Designing a minibinder against an Aspergillus EthD domain-containing protein

Target sequence: MPTSPSGLLYVPSRIISPSRISLDAYNAWYDDIHVRDVLETSGINSAVRYETAADSSPWPFLALYPVQDIQFFNTEEFANIPSTSDALPGPTHSILDIAQFDIRRYREVGRRQDSNMPAGPTSHLLVVEFDLPSHVNKSDGQAVLDWFCGIYSGGASQRVGVYEVFWAMLYPDEKLDELPSYLALIEFDADKSVYDEAIKEIQSVAKVGQWKLHKAFNWS

Starting binder sequence: SLADLIEEAEKIRTKEQLREVLSRVQELASNAEELGFSASERSVVKAFASALEEVEEAGIDESSPSAQFRLRFHAWQLQIKLARAQLDRR

The two are predicted to dock like this:
């Protein structure tokens, strides 16, 4: 019997109405209520949240949730994760009144990490959105990963994951086929300036987001 | 059908359309046993009414991107719940 691949739930967000909720209250709802609700499911066991390291990012916040089986996204358990809470401002107490979300689901293509890279979260993350050139065999996850890692040189000890989008609910109402098909995550602990040249090299072919760790949950 | 009505909700762009769809969902809730809905299907109808009431109470322009995202979010949740309810009925 074939098994479904592992994947990633990818959720940038921003506060629409800072007069209605403070940054501290938003983070408290996210960290203490929402992530807990997500981690209580059978299908998502860990989470990490980042905040933008860029001066002018449209999305200040990012939540990442690895999933062992992307079929979890089709379950009632996932659909029942609350979007309301008494901790959120009225009258609806809905997070959808106070924040905007860009929700994407990815399947895993491949992963690579340098030897002796410690388990657990890293202090820095680069998010790279890209499409494959036509000569790369998209059915070969190793070929995709090799091509991506060949875009840049330098850097430090890192962990790299590559993912392919298969579902999105975007804000504003953009269609799935308008997204770059691939996402790469470059995780590292070294000072981000070590990646200045790598970022320039990647930016010649892709969109790069720079992120710093906010909080990790059950991350190993 | 209930699935068709959920799809219609994603296309709401005016207060009149919101009220029309909500009225139809509330009528389904009132008549659910006569219409042969299972307990699970009745629960979906209740959740549907609650989701539309939430949009109405938010007081935002129904044609806005924020309202459209919210309706798509609720419709996705409801379709998952409805699919499960229909499997349980069988």
């Amino acid at each position: 019997m074939p098994t479904s691949p592992s994947g990633l739930l990818y959720v940038p967000s921003r506060i629409i109405s800072p007069s209605r909720i403070s940054l501290d209250a938003y983070n408290a709802w996210y960290d203490d209520i929402h992530v807990r609700d997500v981690l209580e499911t059978s299908g998502i066991n860990s989470a990490v949240r980042y905040e933008t390291a860029a001066d002018s990012s449209p999305w200040p916040f990012l939540a990442l949730y690895p999933v062992q089986d992307i079929q979890f996204f089709n379950t009632e358990e996932f659909a029942n994760i609350p979007s309301t809470s008494d901790a959120l401002p009225g009258p609806t107490h809905s997070i959808l009144d106070i924040a905007q979300f860009d929700i994407r689901r990815y399947r895993e293509v491949g992963r690579r990490q340098d030897s002796n890279m410690p388990a657990g979260p890293t202090s820095h993350l680069l998010v790279v959105e890209f499409d494959l050139p036509s000569h790369v065999n998209k059915s070969d996850g190793q070929a995709v990963l090799d091509w991506f890692c060949g875009i840049y040189s330098g850097g430090a000890s890192q962990r790299v994951g590559v993912y392919e989008v298969f579902w999105a609910m975007l804000y504003p109402d953009e269609k799935l086929d308008e997204l770059p098909s691939y996402l790469a995550l470059i995780e590292f602990d070294a000072d981000k300036s070590v990646y200045d040249e790598a970022i320039k090299e990647i930016q010649s072919v892709a969109k790069v987001g720079q992120w710093k760790l906010h909080k990790a949950f059950n991350w190993s | 059908s209930l699935a068709d009505l959920i799809e219609e909700a994603e296309k709401i762009r005016t207060k009149e359309q919101l009220r029309e769809v909500l009225s139809r969902v509330q009528e389904l809730a009132s008549n659910a046993e006569e219409l042969g809905f299972s307990a699970s299907e009745r629960s979906v109808v209740k959740a549907f009414a609650s989701a539309l009431e939430e949009v109405e109470e938010a007081g935002i322009d129904e044609s806005s991107p924020s309202a459209q995202f919210r309706l798509r979010f609720h419709a996705w949740q409801l379709q998952i719940k409805l699919a499960r309810a229909q499997l349980d009925r069988r």

Every structure and effect described here is a computational prediction, and none has been confirmed by experiment.

Round 1 makes two changes in the binder's fourth helix, S66W and R72W. Ser66 grazes the target's Leu96 and Tyr171, while Arg72 lies against target Met169, hydrogen-bonds to the Leu170 backbone and forms a salt bridge with Asp173. The variant is predicted to be a severely compromised binder. No reliable bound structure emerges. Crowding by two bulky rings or loss of arginine's polar contacts could be responsible.

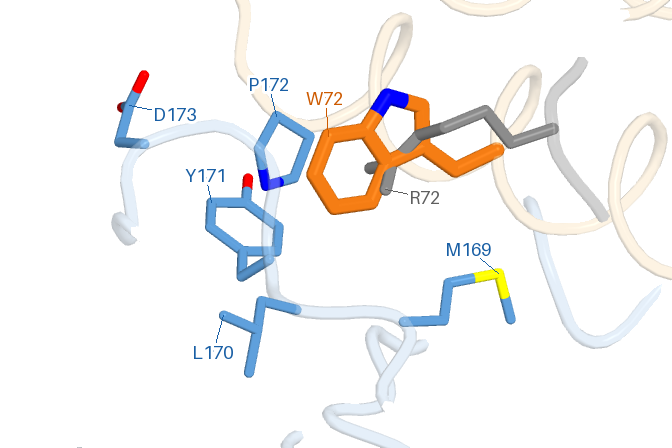
R72W near target Met169, Leu170 and Asp173, with the old side chain in gray, the new one in orange and target residues in blue. In every panel, a dashed line is a polar contact in that particular model; only those that persist from model to model count as bonds in the text.

Round 2 tries F69Q in the same helix, where Phe69 nestles among the target's Phe101, Ile103, Met169, Leu170 and Tyr171. Predicted affinity falls sharply relative to the working design, still the starting sequence. The glutamine touches target Gln100 and hydrogen-bonds to the Ala99 and Phe101 backbones, and binder Arg72 loses its salt bridge. The new bonds apparently cannot replace a ring covering a hydrophobic patch.

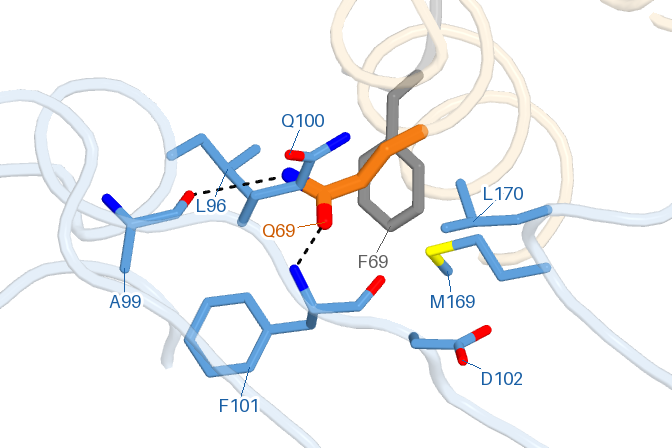
F69Q with target Ala99, Gln100, Phe101 and Met169.

Round 3 tests A58S in the third helix, where Ala58 just brushes the target's Thr92 and Asp97. The change is predicted to strengthen binding. Serine makes equally light contact, but binder Glu54 gains a hydrogen bond to target Ser94, while binder Arg72 stops packing against target Asp173. The benefit may be indirect, through a better fit along this target loop. A58S enters the working design.

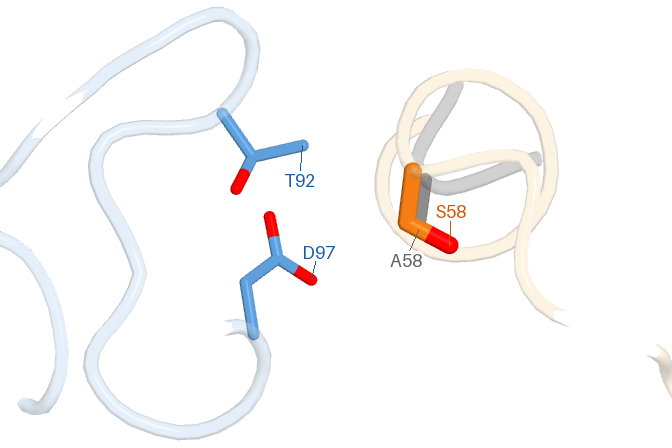
A58S beside target Thr92 and Asp97.

Round 4 pairs A51G with F69Y. Ala51, in the third helix, has no stable contact with the target, and Phe69 fills the hydrophobic patch. The variant is modelled as a much poorer binder. Tyrosine hydrogen-bonds to the target's Phe101 backbone and reaches Pro172 but loses Ile103. Glycine makes no contact and may destabilize its helix, though this pair alone cannot apportion the loss.

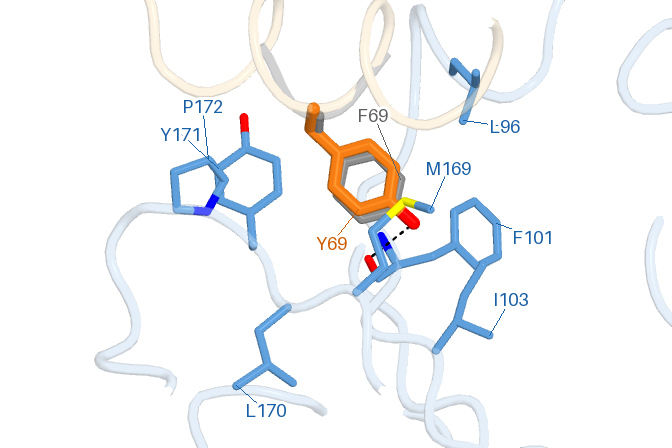
F69Y with target Phe101, Ile103, Tyr171 and Pro172.

Round 5 introduces R84V late in the fourth helix, where Arg84 rests against the target's Glu76. Computed affinity decreases. Valine still touches that glutamate, but binder Ile80 no longer does, and binder Ser58 gains a hydrogen bond to target Asp97. Removing a positive charge near an acidic residue may contribute to the loss, although the arginine formed no salt bridge.

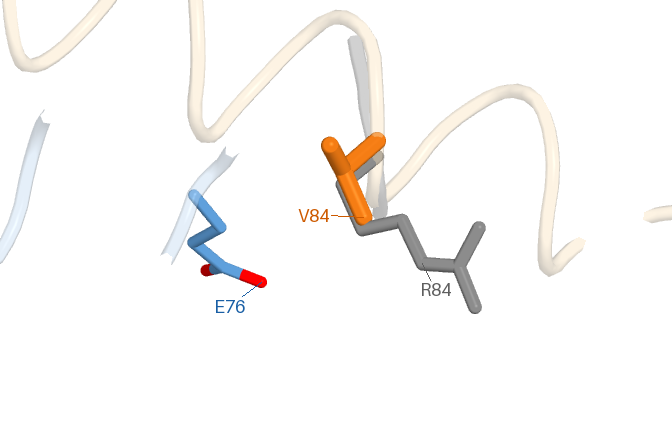
R84V next to target Glu76.

Round 6 combines F69Y with Q77K. Phe69 occupies the hydrophobic patch, and Gln77, two turns along the helix, hydrogen-bonds to the target's Ala79 backbone. The pair is predicted to leave binding about unchanged. Tyrosine again trades target Ile103 for a bond to the Phe101 backbone, while lysine lies along target Ala79 and bonds to the Ile81 backbone. Lysine thus seems able to take over as a hydrogen-bond donor. Neither change is kept.

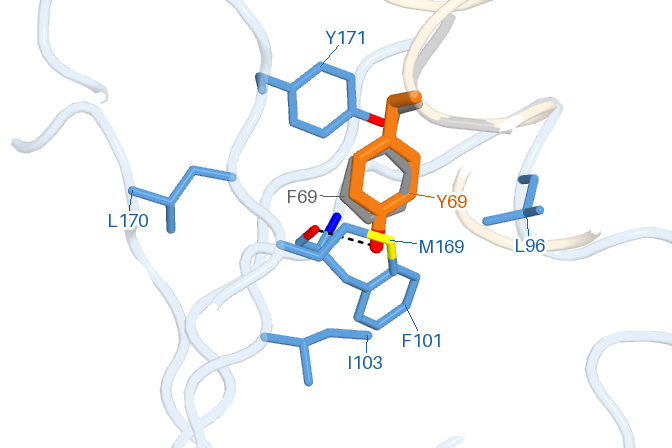
F69Y among target Phe101, Ile103, Met169 and Tyr171.

Round 7 tries E57Q in the third helix, where Glu57 leans on the target's Pro91 and Thr92. The variant is expected to bind about as well as the working design. Glutamine touches both residues only faintly, and binder Arg72 regains its packing with target Asp173. Neither the charge nor close contact seems essential here. The working design keeps glutamate.

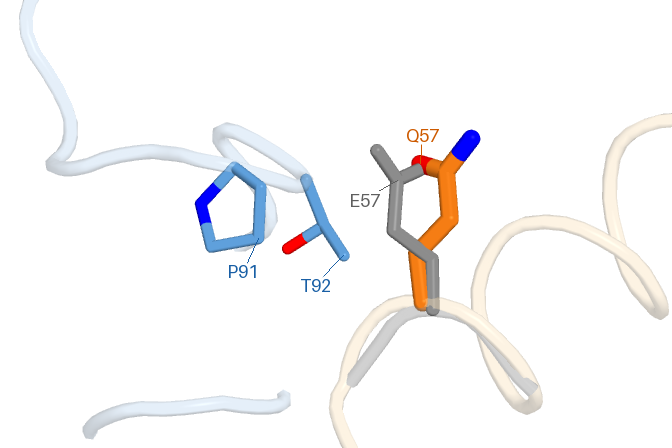
E57Q beside target Pro91 and Thr92.

Round 8 makes E57L and R70V. Glu57 meets the target's Pro91 and Thr92, while Arg70, in the fourth helix, lies across target Leu96 and Asp97 and forms a salt bridge with the latter. Predicted affinity drops steeply. Leucine keeps both contacts, but valine retains only Leu96, and binder Phe69 exchanges target Ile103 and Tyr171 for Leu96 and Gln100. The lost salt bridge is the likelier cause, though neither change is tested alone.

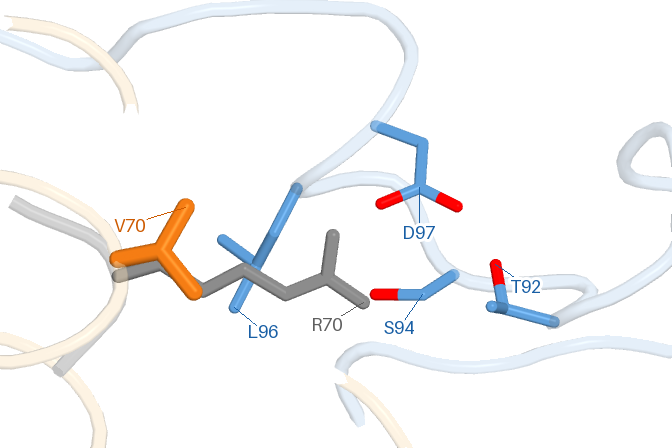
R70V with target Leu96 and Asp97.

Round 9 tests F69Y by itself, adding a hydroxyl to the ring that sits on the target's hydrophobic patch. This is predicted to weaken binding. Tyrosine bonds to the target's Phe101 backbone and gives up Ile103, and binder Ile80 and Lys81 lose their packing on target Glu76. The hydroxyl probably pulls the ring out of its best position. By comparison, A51G seems to have deepened the loss in round 4, and Q77K to have offset it in round 6.

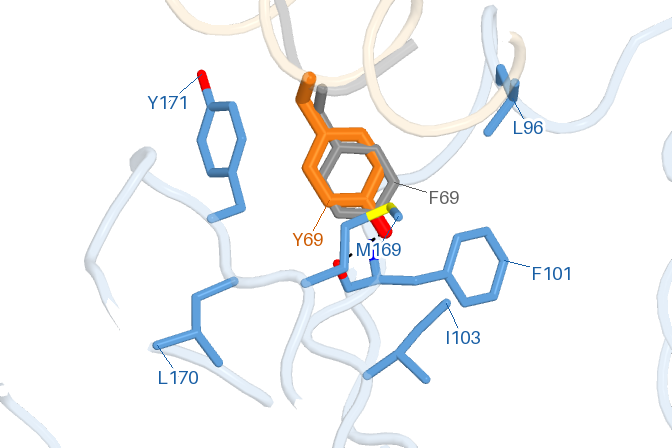
F69Y with target Leu96, Phe101, Ile103 and Leu170.

Round 10 pairs F69L with K81R. Phe69 covers the hydrophobic patch, and Lys81, farther along the fourth helix, touches the target's Glu76 and hydrogen-bonds to its Asn80. The variant is predicted to be a far weaker binder. It has no dependable placement on the target, so new contacts cannot be read. Leucine may be too small to replace the ring, but a cost from the arginine cannot be excluded.

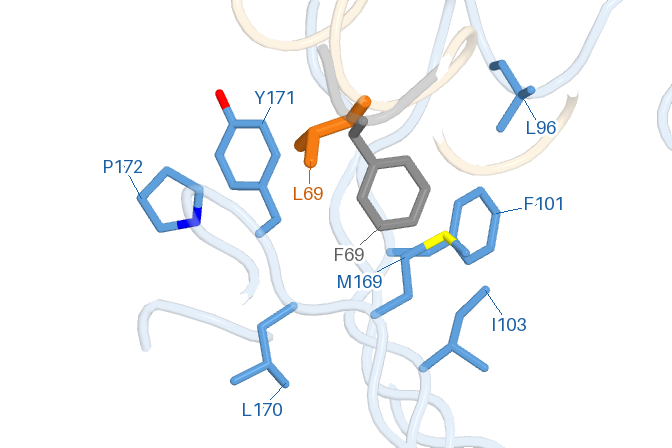
F69L laid onto the earlier design's pose, with target Phe101, Ile103, Met169 and Tyr171.

Round 11 combines E57S with F73L. Glu57 rests on the target's Pro91 and Thr92, and the binder's Phe73, in the middle of the fourth helix, contacts target Ser83, Leu96, Ile103 and Met169. Modelled affinity declines greatly. The complex cannot be predicted with confidence. Since position 57 tolerated glutamine, suspicion falls on the loss of a central aromatic ring, although serine is much shorter and may also matter.

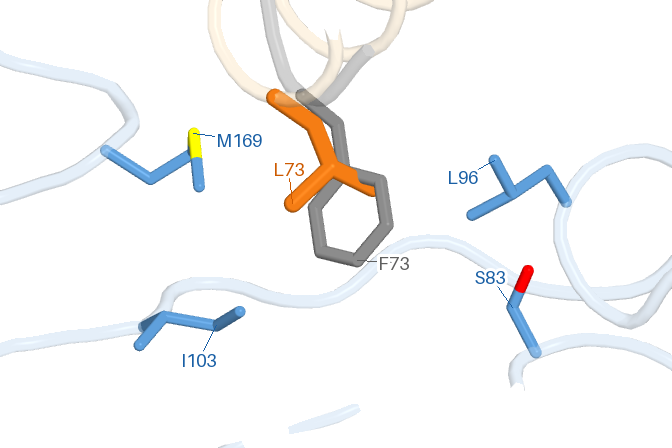
F73L among target Ser83, Leu96, Ile103 and Met169.

Round 12 tries R72M. In the working design, Arg72 lies against the target's Met169 and hydrogen-bonds to its Leu170 backbone. The change is predicted to weaken binding greatly. Again no trustworthy bound structure results. Methionine is long and flexible but lacks arginine's charge and hydrogen-bond donors. Together with round 1, this suggests that the polar tip matters beside the target's acidic Asp173 and Glu174.

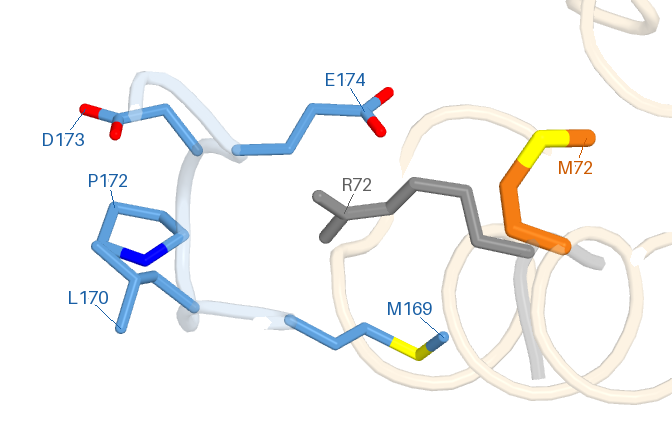
R72M laid onto the earlier design's pose, with target Met169, Leu170, Asp173 and Glu174.

Round 13 makes E27A and S66Q. Glu27, in the second helix, has no lasting contact with the target, and Ser66 now skims target Ile16, Gln100 and Tyr171. The variant is predicted to be an improved binder. Gln66 hydrogen-bonds to the target's Leu96 backbone, while Ala27 makes no contact. Glutamine's longer reach is a plausible explanation, but its effect is not separated from that of the alanine. Both changes join the working design.

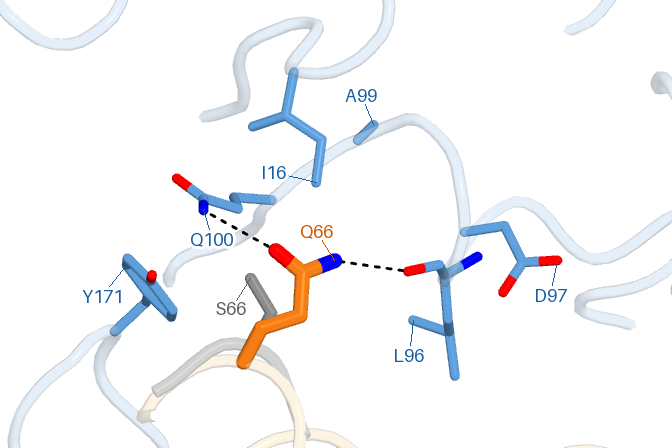
S66Q with target Ile16, Leu96, Gln100 and Tyr171.

Round 14 pairs S43R with F69Y. Ser43, in the third helix, makes no regular contact with the target, and Phe69 still sits on the hydrophobic patch. Computed affinity is lower than that of the updated working design. Arg43 finds no partner, and tyrosine bonds to the target's Phe101 backbone but packs on neither Phe101 nor Ile103. The resemblance to round 9 suggests that the hydroxyl again costs more than it supplies.

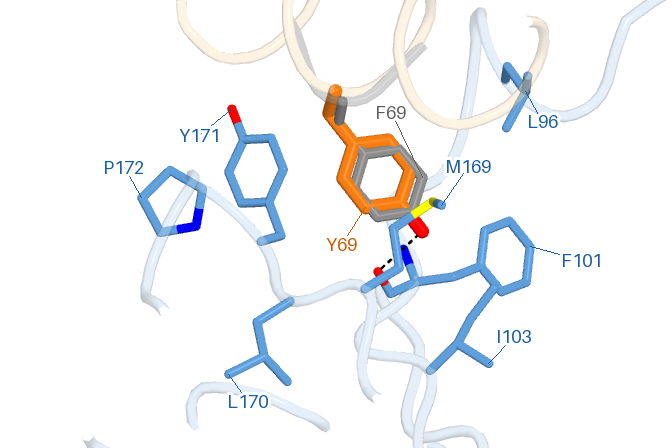
F69Y beside target Phe101, Ile103, Met169 and Leu170.

Round 15 tests K11R with W76H. Lys11, in the first helix, has no consistent target contact, while Trp76, in the fourth, lies against the target's Phe78, Ala79 and Arg105. Binding is predicted to stay about the same. Arg11 makes no contact. Histidine hydrogen-bonds to target Arg105 and packs against it, Trp167 and Met169, while binder Gln77 loses its backbone bond to target Ala79. The smaller ring appears to find a comparable fit. Neither change is carried forward.

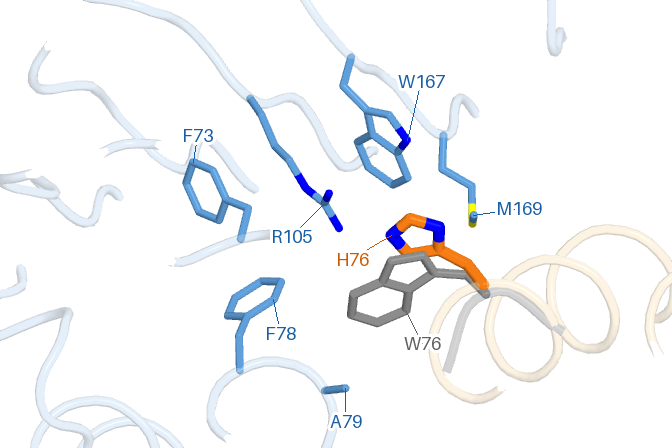
W76H with target Phe78, Ala79, Arg105, Trp167 and Met169.

Round 16 introduces H74D in the fourth helix, where His74 only grazes the target's Leu96. The variant is modelled as a greatly impaired binder. Aspartate makes no stable target contact, and binder Glu54 loses its hydrogen bond to target Ser94. These small differences hardly explain so large a loss. Repulsion from target Asp97 or disturbance of the binder's own helices are possibilities.

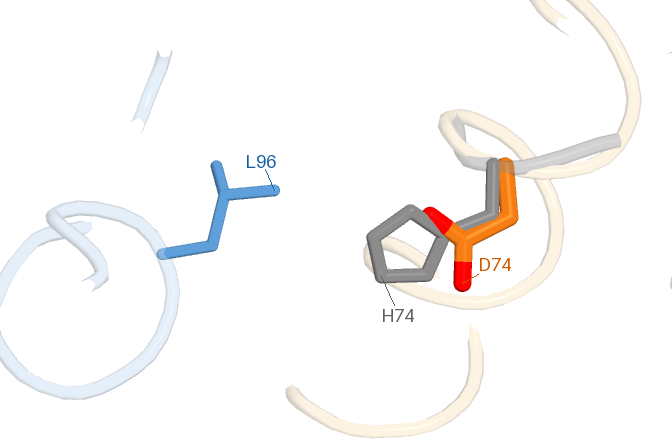
H74D near target Leu96.

Round 17 combines A83D with R84V, both late in the fourth helix. Ala83 has no steady partner on the target, and Arg84 touches target Glu76. Predicted affinity is roughly maintained. Valine keeps that contact, aspartate makes none, and binder Pro65 loses target Pro172. The contacts do not explain why R84V costs something in round 5 but not here; either A83D or the changes adopted since may compensate. The working design stays as it is.

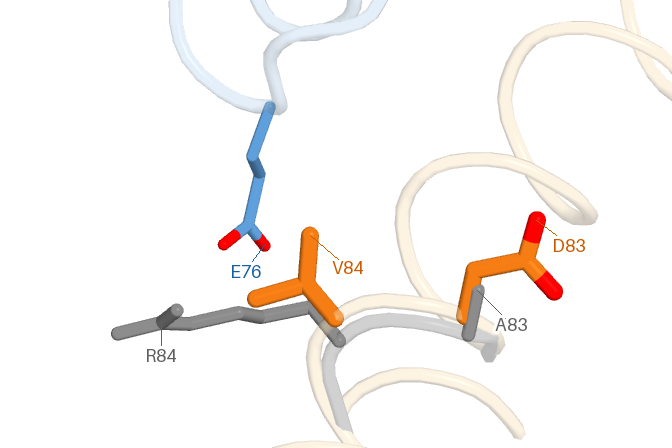
R84V and A83D near target Glu76.

The best design overall comes from round 13 and carries E27A, A58S and S66Q. It is predicted to bind far better than the starting design, with a confidently modelled interface.

Final binder sequence: SLADLIEEAEKIRTKEQLREVLSRVQALASNAEELGFSASERSVVKAFASALEEVEESGIDESSPQAQFRLRFHAWQLQIKLARAQLDRR

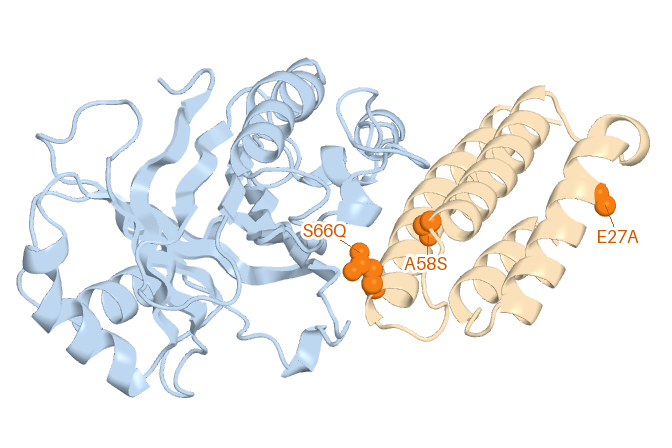
The whole final complex, with the target in pale blue, the binder in pale orange and the side chains that differ from the start as orange spheres.

The predictions favor a binder whose fourth helix lays hydrophobic rings on the target and flanks them with polar side chains. Binder position 69 prefers phenylalanine against target Phe101, Ile103 and Met169 through Tyr171. Phenylalanine is also the safer choice at binder position 73, against target Leu96, Ile103 and Met169, though its only replacement came with another change. Arginine is favored at 72, beside target Met169, and probably at 70, where it pairs with target Asp97.

Around this core, the predictions favor serine at binder position 58, accompanied by the bond from binder Glu54 to target Ser94, and glutamine at 66, tested together with alanine at 27. Binder Ile80, Lys81 and Arg84 cover the area around target Glu76, with Arg84 helpful in one setting and replaceable in another. There appears to be room for glutamine at 57 and, judging from paired changes, histidine at 76 and lysine at 77.

The predictions argue against glutamine or tyrosine at binder position 69, methionine at 72 and aspartate at 74. Leucine at 69 or 73, valine at 70, tryptophan at 66 or 72 and glycine at 51 are suspect on evidence from pairs. On this target, a new hydrogen bond looks most useful when it leaves the central hydrophobic packing intact.